The target is a VIT domain-containing protein from the Microgenomates group, and the sequence used here may be a single domain of it.

Target sequence: MFIKQAVRQEIEVAGDGTITKTVTIDYRNPAPPSNCNLEAGELCLNGLYRDWVRLYVPQGSELIEATGAEIETKVYEDLGKTVFETFYGDQAPLRPEGTKQLTFKYKLPFKLEKGNDYQLLIQKQPGTYNPEYEVILNGQQEIFELTADRQLQLSR

The site combines several strands with neighbouring loops, and the binder is a nanobody (VHH).

Starting nanobody: QVQLVESGGRLVQTGGSLRLSCAASGDTFSINTMGWFRQAPGKEREFVAAINFKTRAKYYADSVAGRFTISRDNAKNTVALQMNSLKPEDTAIYYCAASNSVDDPVNMDYWGQGTQVTVSS

Backbone model:
Amino acid sequence: MFIKQAVRQEIEVAGDGTITKTVTIDYRNPAPPSNCNLEAGELCLNGLYRDWVRLYVPQGSELIEATGAEIETKVYEDLGKTVFETFYGDQAPLRPEGTKQLTFKYKLPFKLEKGNDYQLLIQKQPGTYNPEYEVILNGQQEIFELTADRQLQLSR
Amino acid sequence: QVQLVESGGRLVQTGGSLRLSCAASGDTFSINTMGWFRQAPGKEREFVAAINFKTRAKYYADSVAGRFTISRDNAKNTVALQMNSLKPEDTAIYYCAASNSVDDPVNMDYWGQGTQVTVSS
Repeated sequence: MFIKQAVRQEIEVAGDGTITKTVTIDYRNPAPPSNCNLEAGELCLNGLYRDWVRLYVPQGSELIEATGAEIETKVYEDLGKTVFETFYGDQAPLRPEGTKQLTFKYKLPFKLEKGNDYQLLIQKQPGTYNPEYEVILNGQQEIFELTADRQLQLSR
Repeated sequence: QVQLVESGGRLVQTGGSLRLSCAASGDTFSINTMGWFRQAPGKEREFVAAINFKTRAKYYADSVAGRFTISRDNAKNTVALQMNSLKPEDTAIYYCAASNSVDDPVNMDYWGQGTQVTVSS
């Protein structure tokens, strides 16, 4: 069973070329609530979801803020990337038809030269629903369903 | 199999300028990004600059922005790093690097052997 997700990436490129990203992930458990009676000993199969969340970003990215998770976000490096890792669901699992929002704000380890477009590759994870994706660069918006890997060239 | 050859490293005075060059050879069809990293003694290797070959987008580390300029030379698969207003802190081995990546200028697949830059007081 898949958890549905929607992703919003807001990219701010400052006048000096500093790049700050805010990634918001909305999770929804699409399973209907269980009708079973646990007090009568019935087996309830439509259950709760708990998961690790790992956001892979350019190595050297600095986490500014992370919200919406039960535990403090761990920052480490793996395979040439910086990873922001957290967990949801241990104390407040994602119930049937429930929602959860995670937000990561971070600074990239490089500046973009004035007059250049920002290049973004969004990779589709195999075996997931096609998430609704929103990308915003300095207030310019693009919305799409992520059905395959998507490469965007965004004017600043 | 990609080979990267750097040139141009030498001793220069504080405030001086230097131009490094890097040429890629071999199976270069899939290279989308080339750039420069540096490593000073006792420090980790750090990103300096990169250029995306499709979009011409240029990226710089905070420490060199405004002083260094990366460019693609007229020859294919050749990049240069123009380094101005050099400081003793810029002393390092400078490595050319290249990547198949289209969007991550700091995650490189291929590396050169390095060229020494020394900035004297």

Numbering is sequential along each chain and follows no antibody scheme. On the target, a loop carrying Phe110, Lys111, Leu112, Glu113, Asn116 and Asp117 leads into a strand running from Tyr118 to Leu121. Target Pro58, Lys81, Lys107, Gln151 and Gln153 also line the site. The nanobody's CDR2 and adjacent framework lie along the loop, while CDR3 reaches the strand and the area around target Pro58 and Phe110.

All structures are computed, and the outcomes describe predicted interface quality without experimental support.

## Variant 1: p.Val102Ile

The CDR3 replacement p.Val102Ile leaves predicted binding about the same. Valine touches target Leu121 and Gln151, while isoleucine, one carbon larger, touches Gln119 and Gln151. This looks like an even trade, and the starting design remains the baseline.

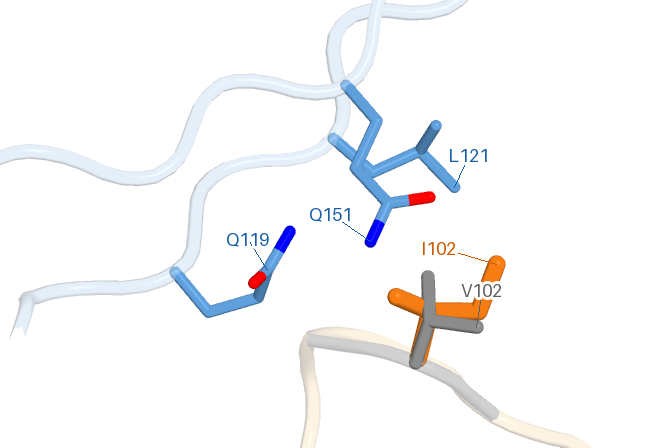
Position 102 in p.Val102Ile, with the old side chain gray, the new one orange, and target Gln119, Leu121 and Gln151 blue. Throughout, dashed lines are the polar contacts of just the one model drawn; the text goes by what most predictions agree on, which may be fewer bonds.

## Variant 2: p.Ala57Ser and p.Val102Ile

Combining p.Ala57Ser in CDR2 with p.Val102Ile has a positive predicted effect. Ser57 keeps alanine's contact with target Asn116 and adds a hydrogen bond to the backbone of target Asp117. Ile102 touches only target Gln151, and binder Thr55 gains contact with target Gln119. Since p.Val102Ile alone is neutral, the serine hydroxyl is the likely source of the gain. Both replacements enter the baseline.

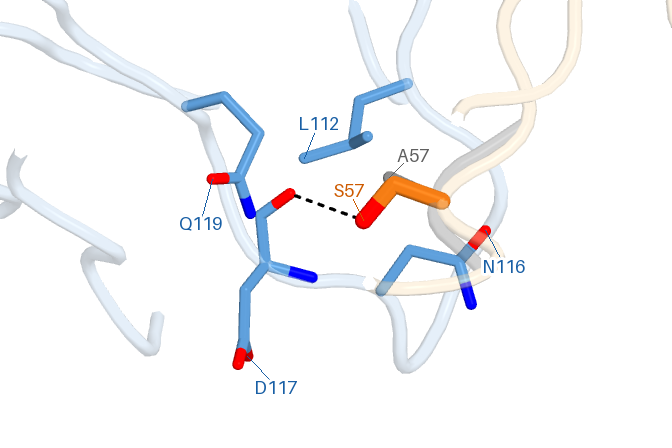
The p.Ala57Ser replacement beside target Leu112, Asn116, Asp117 and Gln119.

## Variant 3: p.Arg56Ser and p.Lys58Tyr

With p.Arg56Ser and p.Lys58Tyr in CDR2, the design ranks far worse. In the baseline, Arg56 only grazes target Asn116, whereas Lys58 rests against target Glu113, pairs with it backbone to backbone, and makes another backbone hydrogen bond to Asn116. The variant has no reliable bound structure. An aromatic ring at position 58 may disturb this close fit, but the two replacements cannot be separated. Neither is kept.

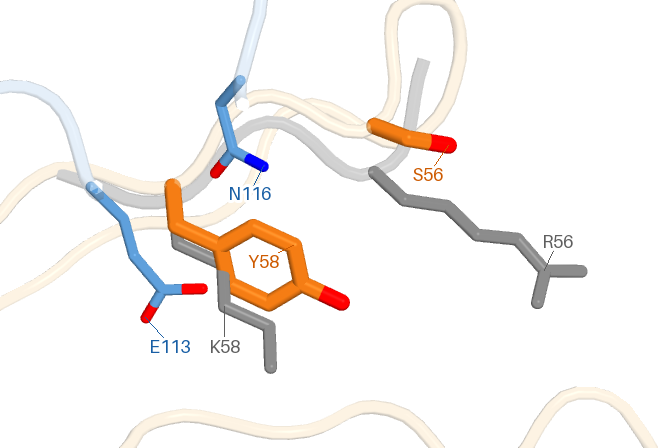
The p.Arg56Ser and p.Lys58Tyr variant laid onto the baseline pose, with target Glu113 and Asn116.

## Variant 4: p.Thr55Gln and p.Ser57Trp

Predicted binding is much weaker after p.Thr55Gln and p.Ser57Trp, so the baseline stands. Gln55 leaves target Gln153, lies along Gln119 to Leu121 and hydrogen bonds to the Leu121 backbone. Trp57 exchanges serine's contacts with target Asn116 and Asp117 for Leu112 and Tyr118 to Leu120, bonding to the Gln119 backbone.

Other contacts shift too. Binder Lys58 gains a salt bridge with target Glu113 but loses its bond to Asn116, and binder Ile102 and Asp103 lose target Gln151 and Gln119, respectively. The larger side chains may be making their new contacts at the expense of a better overall fit.

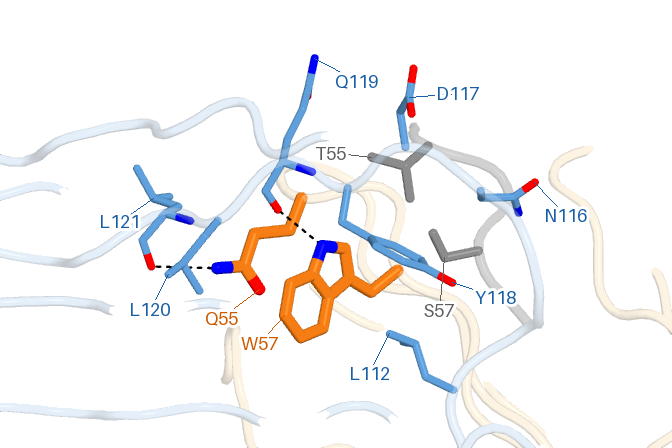
The p.Thr55Gln and p.Ser57Trp replacements with target Leu112 and Asn116 through Leu121.

## Variant 5: p.Asp104Arg

The predicted effect of p.Asp104Arg in CDR3 is strongly negative. Asp104 sits against target Pro58 and forms a salt bridge with target Lys81. Arginine cannot be placed with confidence, but it would remove that charge pair and put a longer, positive side chain near the lysine, which plausibly explains the loss. Aspartate stays.

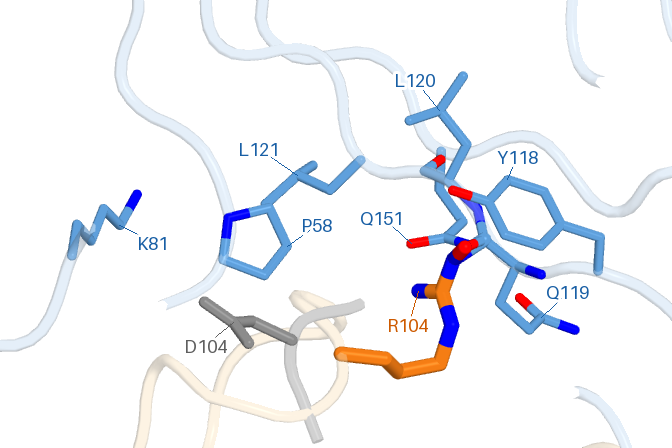
The p.Asp104Arg replacement with target residues including Pro58, Lys81 and Leu120.

## Variant 6: p.Asp104Tyr and p.Asn107Gln

The modelled interaction gets much weaker with p.Asp104Tyr and p.Asn107Gln, and both are dropped. No dependable binding geometry emerges. Binder Asn107 only brushes target Leu79, Gly80 and Lys81 in the baseline, so suspicion falls on the neutral tyrosine, which cannot reproduce the salt bridge to Lys81. A contribution from glutamine remains possible.

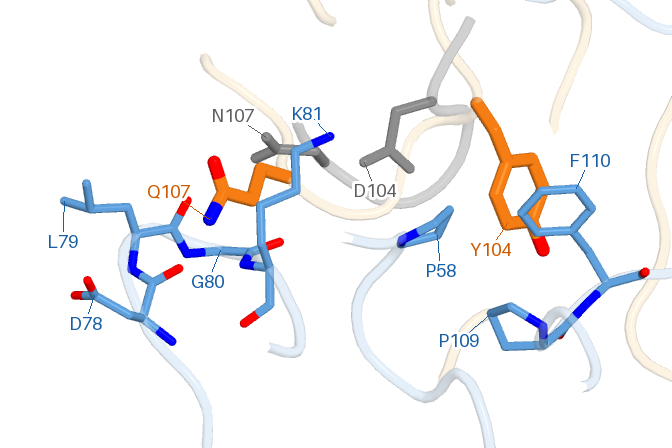
The p.Asp104Tyr and p.Asn107Gln variant overlaid on the baseline pose, near target Pro58, Leu79, Gly80 and Lys81.

## Variant 7: p.Asp103Asn

The CDR3 replacement p.Asp103Asn ranks worse and is not carried forward. Asparagine preserves the contacts with target Leu120 and Leu121, including the hydrogen bond to the Leu121 backbone, but no longer touches Gln119. The two side chains have nearly the same shape, so the missing charge or the lost contact may account for the decline.

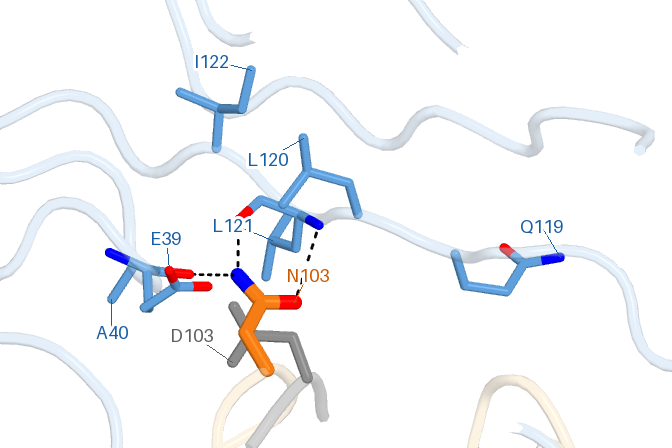
The p.Asp103Asn replacement with target Glu39, Ala40 and Gln119 through Ile122.

## Variant 8: p.Thr55Asp and p.Asp103Asn

Pairing p.Thr55Asp with p.Asp103Asn makes predicted binding much weaker. Baseline Thr55 touches target Gln119 and Gln153, and the variant's contacts are too uncertain to read. The drop exceeds that for p.Asp103Asn alone, suggesting an added cost from Asp55, perhaps through repulsion by nearby target Asp117. The baseline is unchanged.

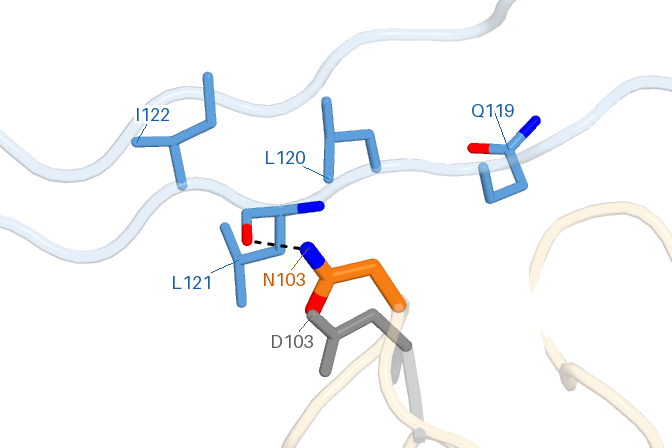
The p.Asp103Asn replacement beside target Gln119, Leu120, Leu121 and Ile122.

## Variant 9: p.Ser57Ala and p.Lys58Pro

Together, p.Ser57Ala and p.Lys58Pro have a large negative predicted effect and are discarded. Without a trustworthy bound model, the explanation rests on chemistry. Alanine lacks the hydroxyl that bonds to target Asp117. Proline lacks a backbone NH and restricts the chain's shape, which could disrupt the backbone bonds to target Glu113 and Asn116.

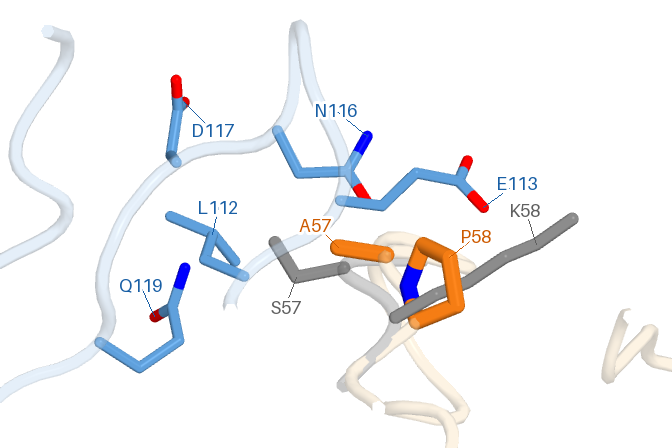
The p.Ser57Ala and p.Lys58Pro variant laid onto the baseline pose, with target Glu113, Asn116 and Asp117.

## Variant 10: p.Lys58Tyr and p.Val106Ile

The variant carrying p.Lys58Tyr and p.Val106Ile ranks far worse, and neither replacement is retained. Baseline Val106 nestles among target Pro58, Gln59, Pro109 and Phe110, where an extra carbon might cause crowding. Tyr58 might instead upset the pairing with target Glu113. As in variant 3, the complex is poorly defined and tyrosine's role is not isolated.

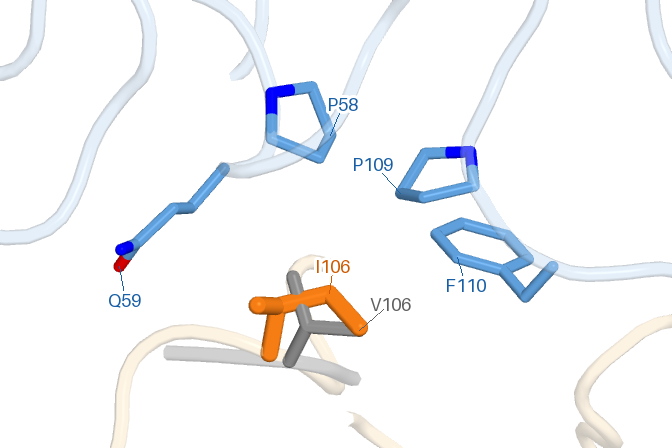
The p.Val106Ile replacement among target Pro58, Gln59, Pro109 and Phe110.

## Variant 11: p.Ile102His

With p.Ile102His, the modelled interaction gets weaker. Histidine touches target Gln151 just as isoleucine does, so the local contacts do not explain the result. Elsewhere, binder Tyr60 loses its hydrogen bond to target Glu113, possibly reflecting a shift across the interface. Ile102 stays.

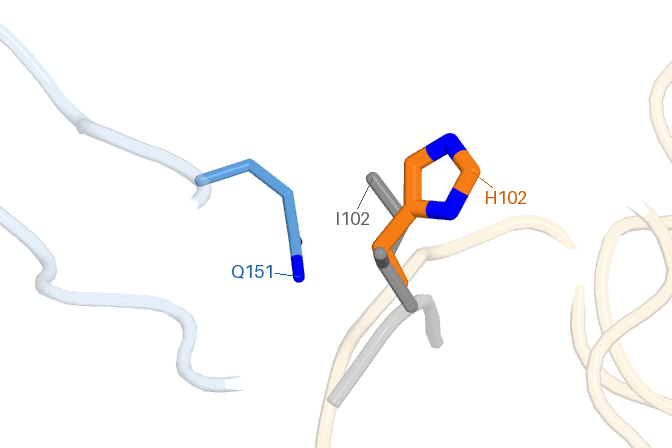
The p.Ile102His replacement next to target Gln151.

## Variant 12: p.Thr55Ile and p.Arg56Gly

The CDR2 pair p.Thr55Ile and p.Arg56Gly makes predicted binding stronger. Ile55 keeps threonine's contacts with target Gln119 and Gln153 and also reaches Asp117. Gly56, like arginine, makes only glancing contact with target Asn116. Added nonpolar surface at 55, greater backbone freedom at 56, or both could be responsible. The pair joins the baseline.

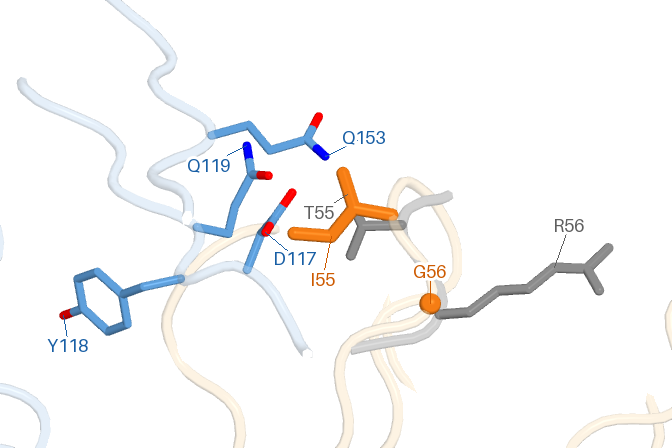
The p.Thr55Ile and p.Arg56Gly replacements with target Asp117, Tyr118, Gln119 and Gln153.

## Variant 13: p.Ile55Lys

The predicted effect of p.Ile55Lys is roughly neutral. Lysine retains target Gln153 but gives up Asp117 and Gln119. Target Gln119 instead gains a contact from binder Asn52 and a hydrogen bond from binder Ser57. Meanwhile, Ser57 loses target Asn116 and binder Ile102 loses target Leu121. These changes appear to cancel, suggesting that position 55 need not be hydrophobic. The baseline keeps isoleucine.

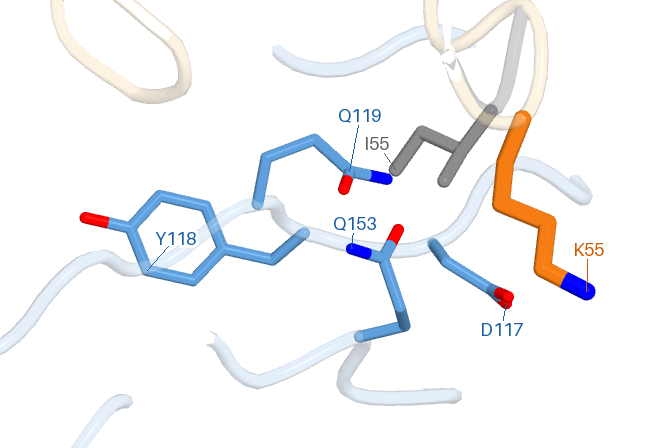
The p.Ile55Lys replacement beside target Asp117, Tyr118, Gln119 and Gln153.

## Variant 14: p.Tyr59Leu

On its own, p.Tyr59Leu in CDR2 ranks far worse. Tyr59 lies against target Phe110 and Leu112, and with leucine the nanobody has no convincing placement. Hydrophobic character alone seems insufficient here, and the reach and flat face of the ring probably matter. Tyrosine is retained.

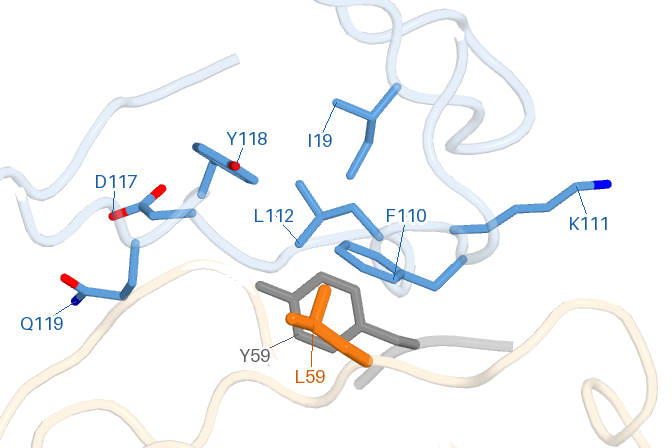
The p.Tyr59Leu replacement with target residues including Ile19, Phe110, Leu112 and Tyr118.

## Variant 15: p.Tyr59Trp and p.Asp104Tyr

After p.Tyr59Trp and p.Asp104Tyr, predicted binding is much weaker, and the baseline holds. The bound arrangement is uncertain. Tryptophan brings a larger ring to target Phe110 and Leu112, while tyrosine removes the charge that pairs with target Lys81. Because the earlier variants lacking Asp104 also fare badly, this says little about tryptophan alone.

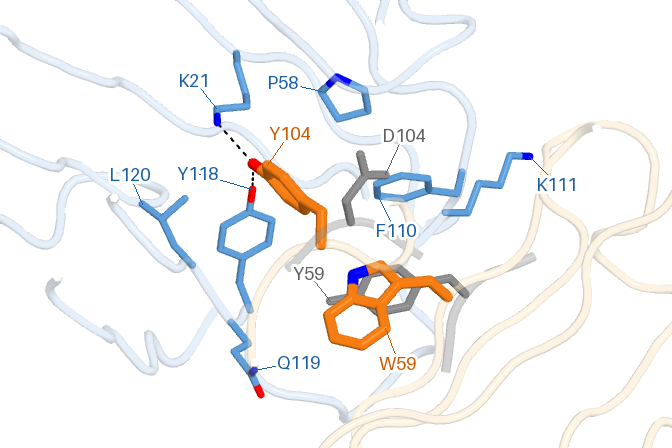
The p.Tyr59Trp and p.Asp104Tyr replacements with target residues including Pro58, Phe110 and Tyr118.

## Variant 16: p.Ile55Gly and p.Tyr59Lys

The combination of p.Ile55Gly and p.Tyr59Lys has a strongly negative predicted effect and is set aside. Glycine removes the side chain that meets target Asp117, Gln119 and Gln153. Lysine offers a flexible, charged chain to the nonpolar target residues Phe110 and Leu112. Either could be costly, and the modelled complex is too unreliable to distinguish them.

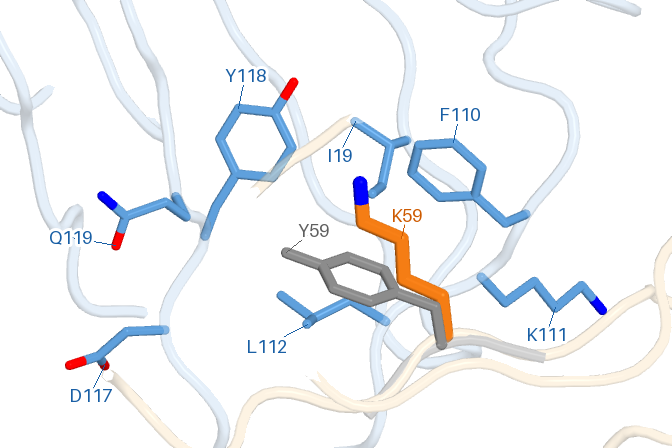
The p.Tyr59Lys replacement overlaid on the baseline pose, near target Ile19, Phe110, Leu112 and Tyr118.

## Variant 17: p.Asn52Leu

With p.Asn52Leu in CDR2, the modelled interaction gets stronger. Asparagine scarcely reaches target Gln119, whereas leucine settles against it. Binder Lys54 also gains a hydrogen bond to target Gln151, and binder Tyr59 extends its contacts to target Ile19 and Tyr118. Leucine may cover the glutamine's methylene groups and help seat the whole loop. It enters the baseline.

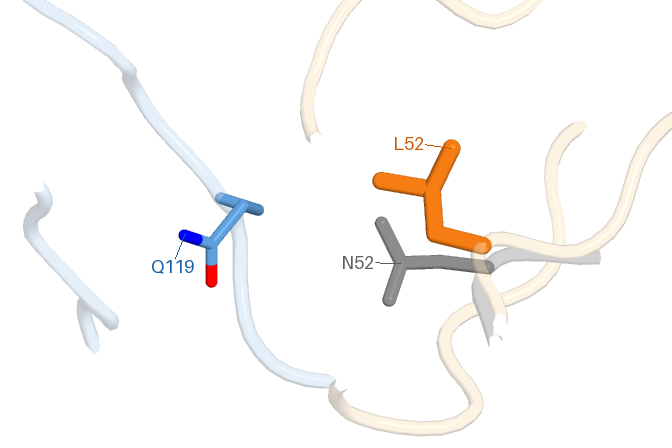
The p.Asn52Leu replacement next to target Gln119.

## Variant 18: p.Tyr59Leu and p.Asn107Tyr

The design with p.Tyr59Leu and p.Asn107Tyr ranks worse and is not adopted. Leu59 still touches target Phe110 and Leu112 but misses Ile19 and Tyr118, consistent with its shorter reach. Tyr107 touches target Gly80, as asparagine does. Binder Ile102 gains a backbone hydrogen bond to target Gln119, while binder Asp103 loses target Gln119, Leu120 and its bond to Leu121. The decline is milder than in variant 14, which could reflect Leu52, Tyr107 or both.

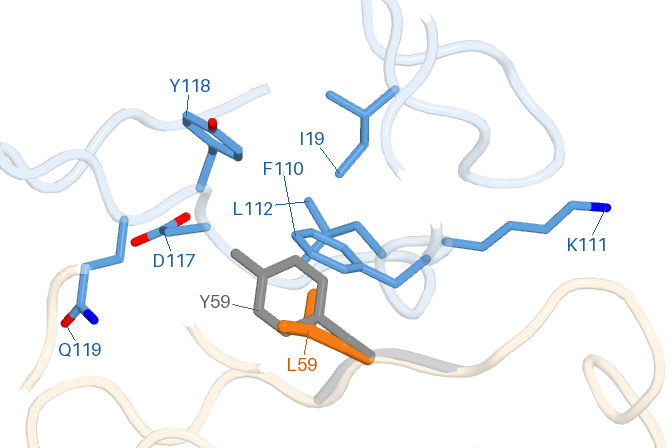
The p.Tyr59Leu replacement among target Ile19, Phe110, Leu112, Tyr118 and Gln119.

## The resulting design

The best design overall is variant 17, which ranks far better than the start and has a confidently predicted interface. It carries p.Asn52Leu, p.Thr55Ile, p.Arg56Gly, p.Ala57Ser and p.Val102Ile.

Final nanobody: QVQLVESGGRLVQTGGSLRLSCAASGDTFSINTMGWFRQAPGKEREFVAAILFKIGSKYYADSVAGRFTISRDNAKNTVALQMNSLKPEDTAIYYCAASNSIDDPVNMDYWGQGTQVTVSS

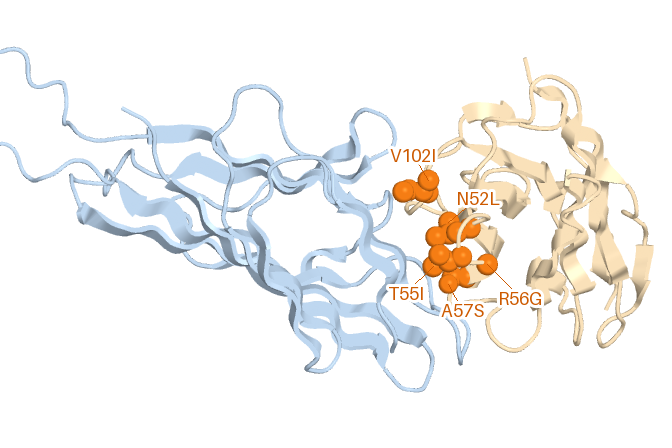
The whole final complex, with the target pale blue, the binder pale orange and side chains that differ from the start as orange spheres.

## What the predictions favor

The predictions favor a binder that follows the target loop closely, with binder Lys58 and Tyr60 pairing with the backbones of target Glu113 and Lys111. Between them, tyrosine at 59 suits the patch formed by target Ile19, Phe110, Leu112 and Tyr118. In CDR3, aspartate is favored at 103, beside the target Leu121 backbone, and at 104, opposite target Lys81. Binder Phe47, Pro105 and Val106 surround target Phe110, and binder Asp62 pairs with target Lys107, although none of these four is tested alone.

The predicted gains center on CDR2: leucine at 52 against target Gln119, a small hydrogen bond donor at 57, and isoleucine at 55 together with glycine at 56. Lysine is also tolerated at 55, and position 102 accepts valine or isoleucine but does less well with histidine.

Single replacements argue against leucine at 59, asparagine at 103 and arginine at 104. With less certainty, paired replacements also argue against aspartate at 55, a bulky ring at 57, and proline or tyrosine at 58.